# Designing a minibinder against a Streptomyces DUF6545 protein

Our target is a DUF6545 domain-containing protein from Streptomyces.

Target sequence: MWTGISSPPTCPHRSSCSPASPPPSASPSPGSRPPAVDNLRAWRRYRLLKPLCAELQTLRAPTEGIIRWWDPPVVRLARQEIAIWDGVLACSPYLDDQVRMTAYAEAVASLAADGTSSVRSPHQATVVAEAAMLAAARMQVSHDAGAEVPARAGTLESISEPHLMVLLSRALSSSPIVAQARQAAARMATSHD

Starting binder: MVKEKLKLLFKEWVERITKRLERYVDNRPDFEDLFKLAEKDPMAAFREGFKRAFEIRRRRRRR

Folding the sequences together gives this model.
Amino acid sequence: MWTGISSPPTCPHRSSCSPASPPPSASPSPGSRPPAVDNLRAWRRYRLLKPLCAELQTLRAPTEGIIRWWDPPVVRLARQEIAIWDGVLACSPYLDDQVRMTAYAEAVASLAADGTSSVRSPHQATVVAEAAMLAAARMQVSHDAGAEVPARAGTLESISEPHLMVLLSRALSSSPIVAQARQAAARMATSHD
Amino acid sequence: MVKEKLKLLFKEWVERITKRLERYVDNRPDFEDLFKLAEKDPMAAFREGFKRAFEIRRRRRRR
């Protein structure tokens, strides 16, 4: 041990944390957001969910209730999500797991051919597959004649998760796999006429 | 108030969906436990209610 007579403790480059402040005097209110931020988030989500709402629009009851154009964005978003859920319920008997599986295989193959990171969105292929299944079911509801239900009923996991619901909405408007499934279902429905 | 409006929308939704689903099950669907959740988080109550309704409708059990 070298005997340094004084070791100055005031070294500015010593990056060890200074002693922290005393314990917090009160618990902060976690997750509290200003109302303007909540409204901005609601408006953004409302816009992002428009394609999904539009896919299902004719399946919900007509807007017969009082439309409150002055409602806050949070309330308008809630009404939109409720309308989406009502439309999904109307489609639910026609959700065909075979359509989902076919679209899933195509989505996985498309990601592999892209050659980029296949794990950027672990839900990407699942969401595309479920969007395709939903779009096909939507076409079958339009031509409902007490028709045959699918042999294997599909499930729609993406609709239950708020962030996946947004991805589902985007896939309905932008995925060529979904567009092809919709067109195939539409051709089958027209054949029965 | 926003929260009270959302709880009203939930109540109205439950009434509408219960009537529509009675044709698929012998007993009236039960959502009564979700009204307690709706006091804290109406949209969480909606999501859970939808999950239950979706499963019933998807199976297409008819009376």
């Amino acid at each position: 041990m070298w005997t340094g007579i004084s070791s100055p403790p005031t070294c500015p480059h010593r990056s060890s944390c200074s002693p922290a402040s005393p314990p917090p005097s009160a618990s902060p209110s976690p997750g509290s957001r200003p109302p303007a931020v909540d409204n901005l988030r609601a408006w953004r989500r409302y816009r992002l969910l428009k394609p999904l709402c539009a896919e299902l629009q004719t399946l919900r009851a007509p807007t017969e209730g009082i439309i409150r154009w002055w409602d806050p964005p949070v309330v308008r978003l809630a009404r939109q999500e409720i309308a989406i859920w009502d439309g999904v319920l109307a489609c639910s008997p026609y959700l065909d797991d075979q359509v989902r599986m076919t679209a899933y295989a195509e989505a996985v193959a498309s990601l592999a051919a892209d050659g980029t990171s296949s794990v950027r969105s672990p839900h990407q292929a699942t969401v595309v597959a479920e969007a395709a299944m939903l779009a096909a079911a939507r076409m079958q509801v339009s031509h409902d004649a007490g028709a045959e239900v699918p042999a294997r009923a599909g499930t729609l996991e993406s609709i239950s998760e708020p962030h996946l619901m947004v991805l589902l909405s985007r896939a309905l408007s932008s995925s060529p796999i979904v567009a092809q499934a919709r067109q195939a279902a539409a051709r089958m429905a027209t054949s029965h006429d | 108030m926003v929260k009270e409006k959302l709880k009203l929308l939930f109540k109205e939704w439950v009434e509408r969906i219960t009537k529509r689903l009675e044709r698929y099950v012998d007993n009236r669907p039960d959502f009564e436990d979700l009204f307690k959740l709706a006091e804290k988080d109406p949209m969480a109550a909606f999501r859970e209610g939808f999950k239950r309704a979706f499963e019933i409708r998807r199976r297409r059990r008819r009376r």

Every structure and outcome here is a computer prediction, and none has been confirmed by experiment.

## Trial 1: F50Y/R57V/R61I

Relative to the starting binder, F50Y/R57V/R61I makes the predicted interaction with the target stronger. All three changes lie in the binder's third helix. Phe50 offers only nonpolar contact, whereas tyrosine stays against target Trp85 and hydrogen-bonds to Asp86 and the backbone of Ile82. Val57 gives up arginine's hydrogen bond to the backbone of target Leu89 but still touches that residue, and Ile61 finds target Pro93.

The binder also repositions, letting its Arg20 form a salt bridge with target Asp86, so we can't credit any single change. This becomes our parent sequence, the best design so far, on which we build.

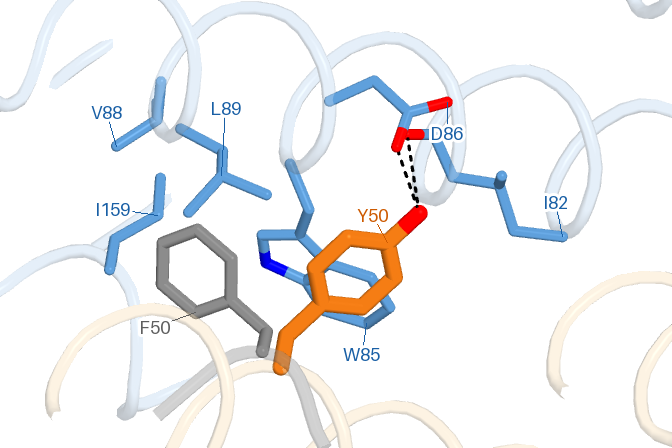
F50Y near target Ile82, Trp85, Asp86 and Leu89, with the old side chain gray, the new one orange and target residues blue. Each close-up shows one of several predicted models, with close polar atoms joined by dashes; a bond that most other predictions lack is treated as absent in the text.

## Trial 2: R20H/R47M/R58Q

The way I see it, R20H/R47M/R58Q is a loss for predicted binding. In the binder's first helix, His20 still touches target Leu89 but loses arginine's salt bridge and hydrogen bond to Asp86. Shorter and mostly uncharged, histidine is a poor partner for that acid, which may explain the loss. Binder position 47 trades target Trp85 for Ser160, and Gln58 hydrogen-bonds to target Ser92. We keep the parent.

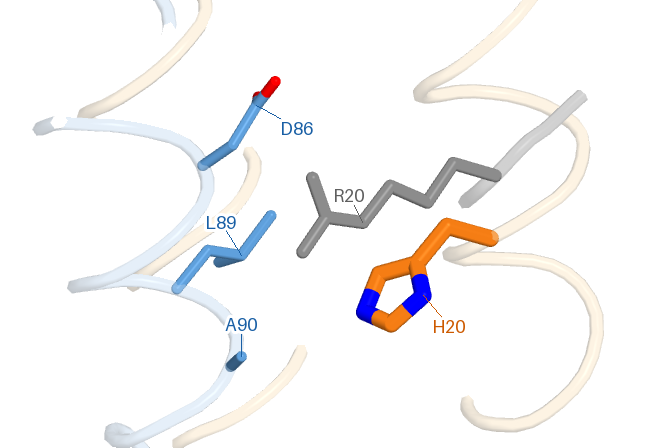
R20H beside target Asp86, Leu89 and Ala90.

## Trial 3: K40W/Y50M/V57L

What K40W/Y50M/V57L does to predicted binding is reduce it sharply. Binder position 40, in the second helix, makes no lasting contact either way, and position 57 stays against target Leu89. I therefore suspect Met50, which covers target Trp85, Val88 and Leu89 but cannot supply tyrosine's hydrogen bonds. Binder Arg20 loses its salt bridge too. The parent stands.

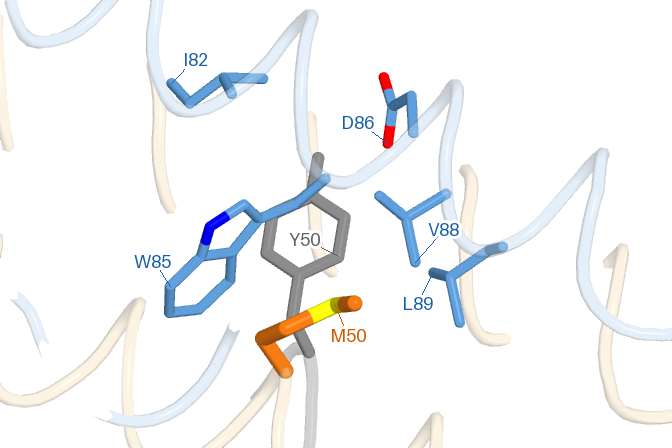
Y50M among target Ile82, Trp85, Asp86, Val88 and Leu89.

## Trial 4: M43G/F54R/R58M

Following M43G/F54R/R58M, we expect the target to be bound far worse than by the parent sequence, which we retain. Binder Phe54 lies in a hydrophobic patch of target Trp85, Val88, Leu89 and Ile159; arginine there manages only a hydrogen bond to the backbone of Leu156. Gly43 abandons methionine's contacts with target Ala78, Glu81 and Trp85, while Met58 just grazes the target. Losing so much nonpolar contact is a plausible cause.

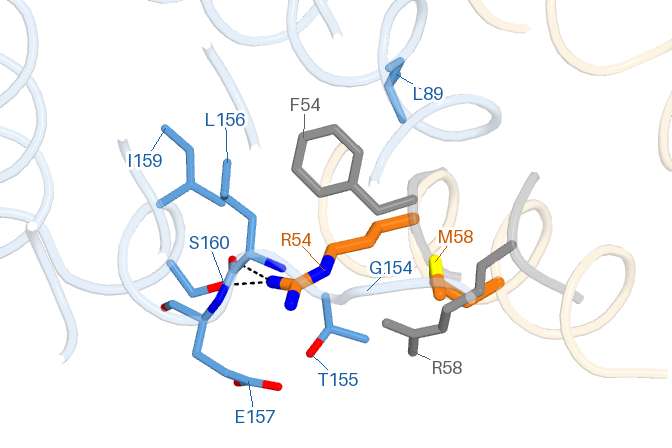
F54R and R58M near target Leu89, Thr155, Leu156 and Ile159.

## Trial 5: L9V/F46Y/Y50E

L9V/F46Y/Y50E likely makes this a much looser binder than the parent sequence, so we drop it. The modelled placement is too uncertain for us to read new contacts. In the parent, binder Leu9 touches target Arg79, and Phe46 rests on target Ile82 and Trp85. Glu50 would bring a negative charge toward target Asp86, though repulsion is only my guess.

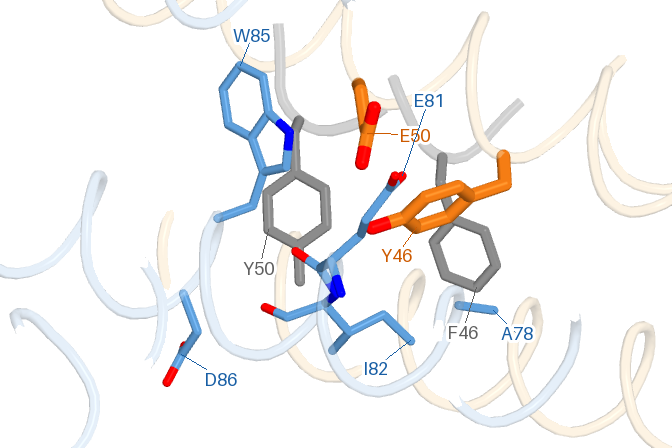
Y50E and F46Y with target Glu81, Ile82, Trp85 and Asp86.

## Trial 6: L6S/R16L/Y50F

Relative to the parent sequence, L6S/R16L/Y50F makes the predicted interaction far weaker. Binder Ser6 loses leucine's contact with target Val75, and Leu16 loses arginine's salt bridges to target Glu64 and Asp86. Phe50 stays on target Trp85 but lacks the hydrogen-bonding hydroxyl, and the binder settles differently. Notice that two changes remove partners of Asp86, perhaps a shared reason for the drop. We stay with the parent.

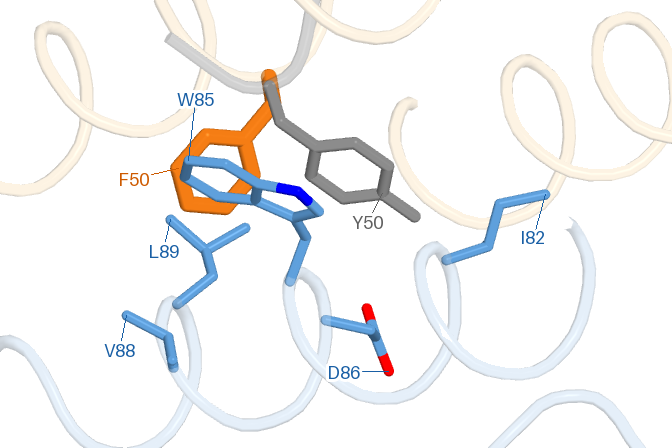
Y50F near target Ile82, Trp85, Asp86 and Val88.

## Trial 7: K40P/R58S/R63F

As I read it, K40P/R58S/R63F is a loss for predicted binding, and we set it aside. Binder positions 40 and 63 have no persistent target contact before or after. Position 58 leaves target Thr155 and merely brushes Ser92. The contacts explain little here; proline might disturb the binder's second helix.

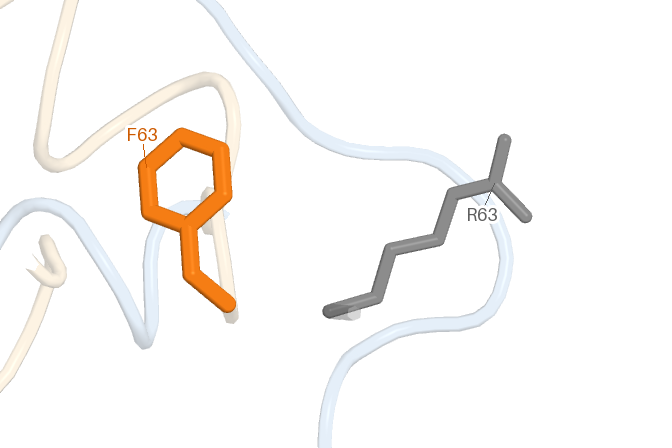
R63F, with the old binder overlaid on the new pose and no target residue near enough to draw.

## Trial 8: M1S/K5M/W13S

What M1S/K5M/W13S does to predicted binding is improve it. Binder Lys5 sits against target Val75, close to the like charge of Arg79. Methionine keeps the nonpolar contact and removes that charge, which probably helps. Bulky Trp13 only skims target Ile82 and Asp86, whereas the small Ser13 settles against Ile82. Binder position 1 stays clear of the interface.

This becomes the parent sequence. In it, binder Tyr50 rests on target Ile82, Trp85 and Leu89 without its earlier hydrogen bonds.

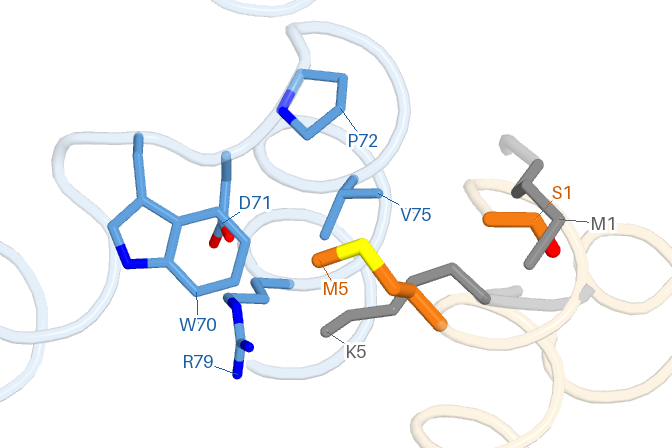
K5M and M1S near target Pro72, Val75 and Arg79.

## Trial 9: R20M/Y50I/F54S

Following R20M/Y50I/F54S, the target is predicted to be bound far worse than by the parent sequence. Binder Met20 cannot form the salt bridge to target Asp86, and Ile50 loses target Ile82. Ser54, small and polar, largely vacates the hydrophobic patch that Phe54 covers, and the binder moves. Any of these could contribute. The parent remains.

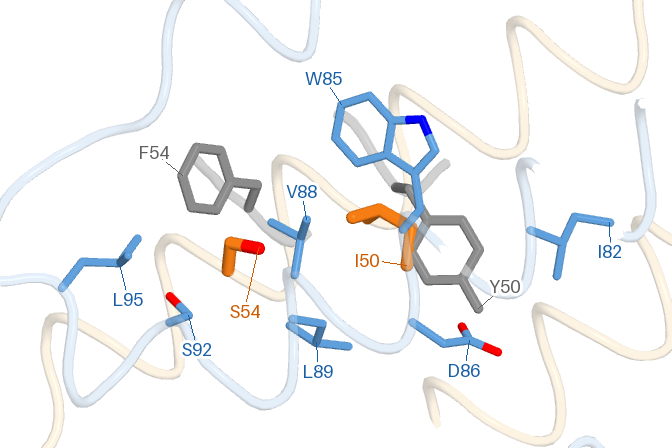
F54S and Y50I among target Ile82, Trp85, Val88, Leu89 and Leu95.

## Trial 10: F46I/Y50N/F54M

F46I/Y50N/F54M likely makes the binder neither tighter nor looser, so the parent carries on. That is surprising, since all three aromatic replacements make less contact. Binder Ile46 keeps only target Ile82, Asn50 keeps Trp85, and Met54 keeps Val88 and Leu89. Methionine may be long and nonpolar enough to substitute at 54, but the contacts don't tell us why the whole set is tolerated.

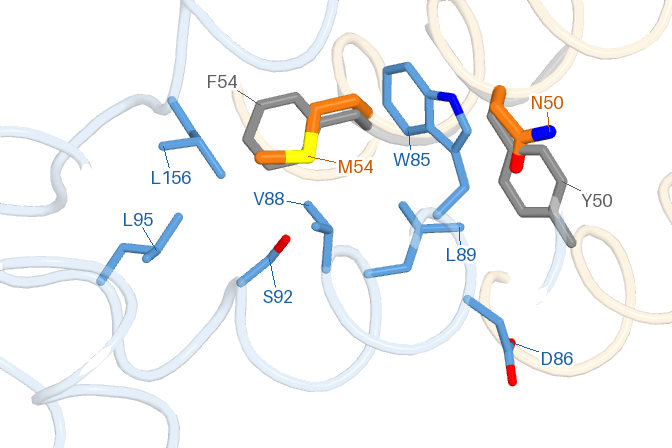
F54M and Y50N beside target Trp85, Asp86, Val88 and Leu89.

## Trial 11: L6R/I61A/R62Y

Relative to the parent sequence, L6R/I61A/R62Y leaves the predicted interaction about as strong. Binder Arg6 loosens leucine's hold on target Val74 and Val75, and Ala61 leaves target Ser92 and Pro93. But Tyr62 reaches target Val149, Pro150 and Ala153, where arginine had no regular contact. The gains may offset the losses, and we keep the parent.

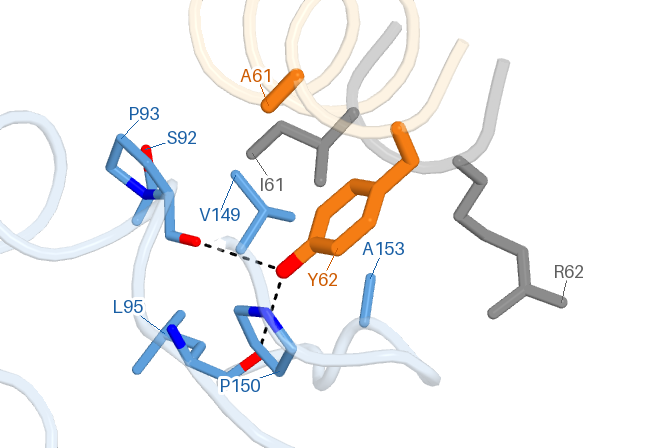
R62Y and I61A near target Ser92, Pro93, Val149, Pro150 and Ala153.

## Trial 12: L6I/L9G/F54A

To my eye, L6I/L9G/F54A is a large loss for predicted binding. Binder Ile6 loses target Val74 and Val75, while Gly9 loses target Ala78 and Arg79 and may weaken the first helix. Ala54 is nonpolar but apparently too short to cover the patch around target Val88 and Leu89. The binder sits differently, and we discard this variant.

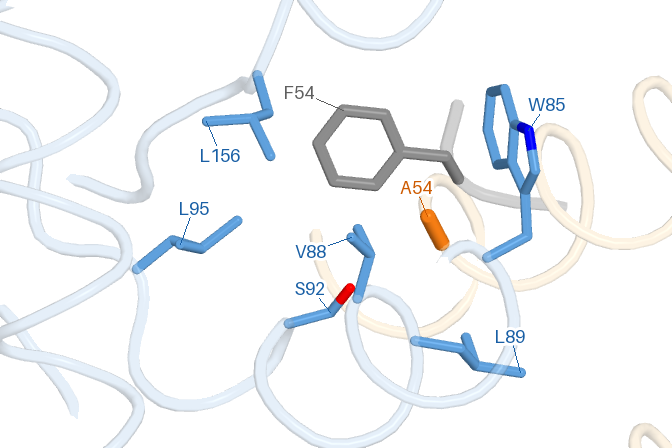
F54A facing target Trp85, Val88, Leu89, Leu95 and Leu156.

## Trial 13: L6F/Y50V/K51R

What L6F/Y50V/K51R does to predicted binding is reduce it greatly. Binder Phe6 keeps both target valines and adds Ala78. Val50, however, retains only target Trp85, and Arg51 loses lysine's contacts with target Trp85 and Ser160. Asn50 makes equally limited contact without a net cost in trial 10, so lost coverage at 50 can't be the whole story. The parent stands.

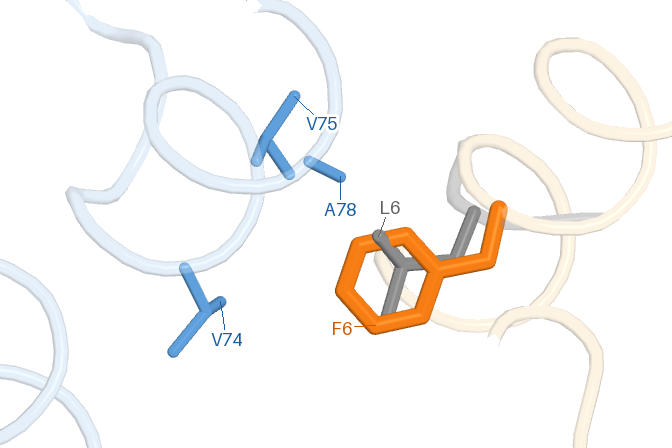
L6F beside target Val74, Val75 and Ala78.

## Trial 14: L6W/R16Q/A53S

Following L6W/R16Q/A53S, we expect the target to be bound worse than by the parent sequence. Binder Trp6 leaves the target's valines for Ala78 as the binder shifts, while position 53 stays against target Leu89. Gln16 still touches target Asp86 but, being neutral, forms no salt bridge, which may account for part of the loss. We retain the parent.

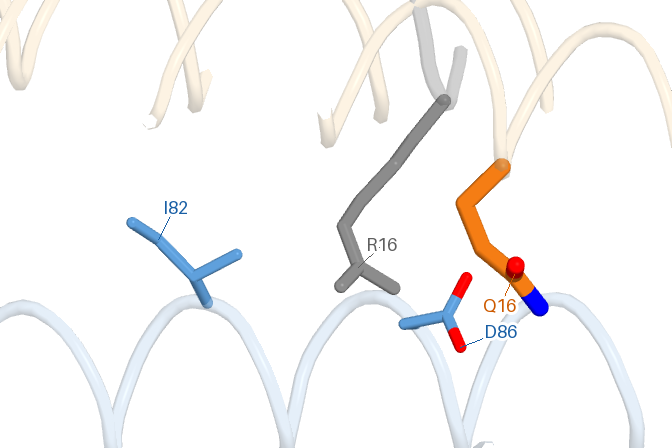
R16Q near target Ile82 and Asp86.

## Trial 15: M43W/K51H/I61F

M43W/K51H/I61F likely makes this a looser binder than the parent sequence. Binder Trp43 adds target Glu81 to methionine's Leu77 and Ala78, and Phe61 keeps target Pro93 while exchanging Ser92 for Val149. But His51 hardly reaches target Trp85 and Ser160, and binder Phe54 loses target Leu156. The larger rings apparently don't compensate, and we keep the parent.

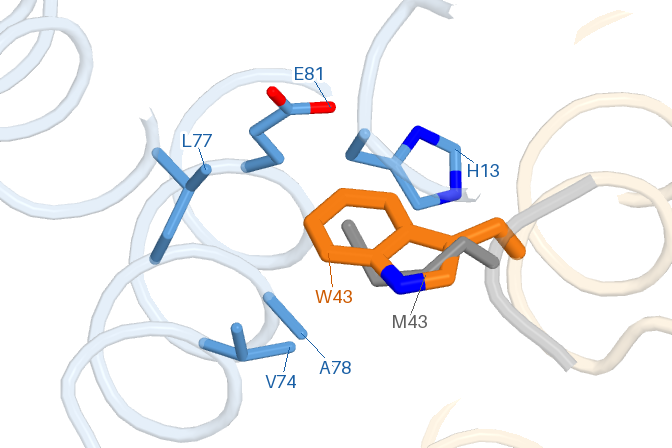
M43W near target Val74, Leu77, Ala78 and Glu81.

## What this target wants

The best design comes from trial 8 and carries M1S/K5M/W13S/F50Y/R57V/R61I. It is predicted to bind far better than the starting binder, with a confidently modelled interface.

Final binder: SVKEMLKLLFKESVERITKRLERYVDNRPDFEDLFKLAEKDPMAAFREGYKRAFEIVRRRIRR

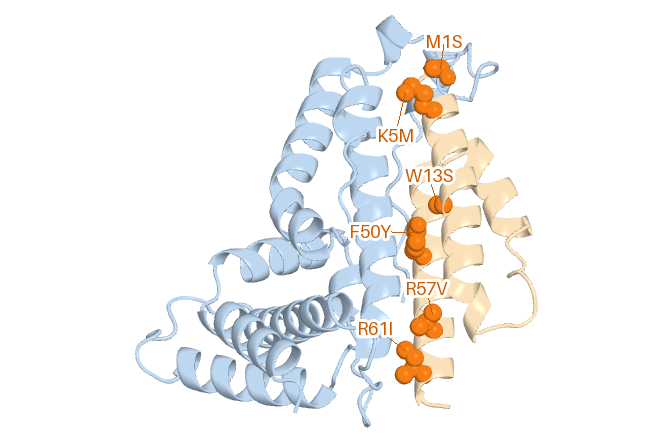
The final complex, with the target pale blue, the binder pale orange and side chains that differ from the start as orange spheres.

Since changes always come in groups, our lessons about individual positions are inferences. The predictions favor a binder whose first and third helices cover the target's helical surface from Val74 to Pro93.

In the binder's first helix, they favor arginines at 16 and 20 to pair with target Asp86. They also favor uncharged methionine at 5 near target Val75 and Arg79, leucines at 6 and 9, and a small serine at 13.

In the third helix, they favor a large nonpolar residue at 54, phenylalanine or possibly methionine, against target Val88 and Leu89. Tyrosine is the best-supported choice at 50, beside target Trp85, although one combination tolerates asparagine. Binder Met43, Phe46 and Lys51 extend the contact, and Ile61 covers target Pro93.

The predictions argue against removing the positive charges facing target Asp86, putting small or charged residues at binder position 54, and shrinking binder Leu9. They also give us no reason to expect tighter binding simply from adding bulky aromatic rings.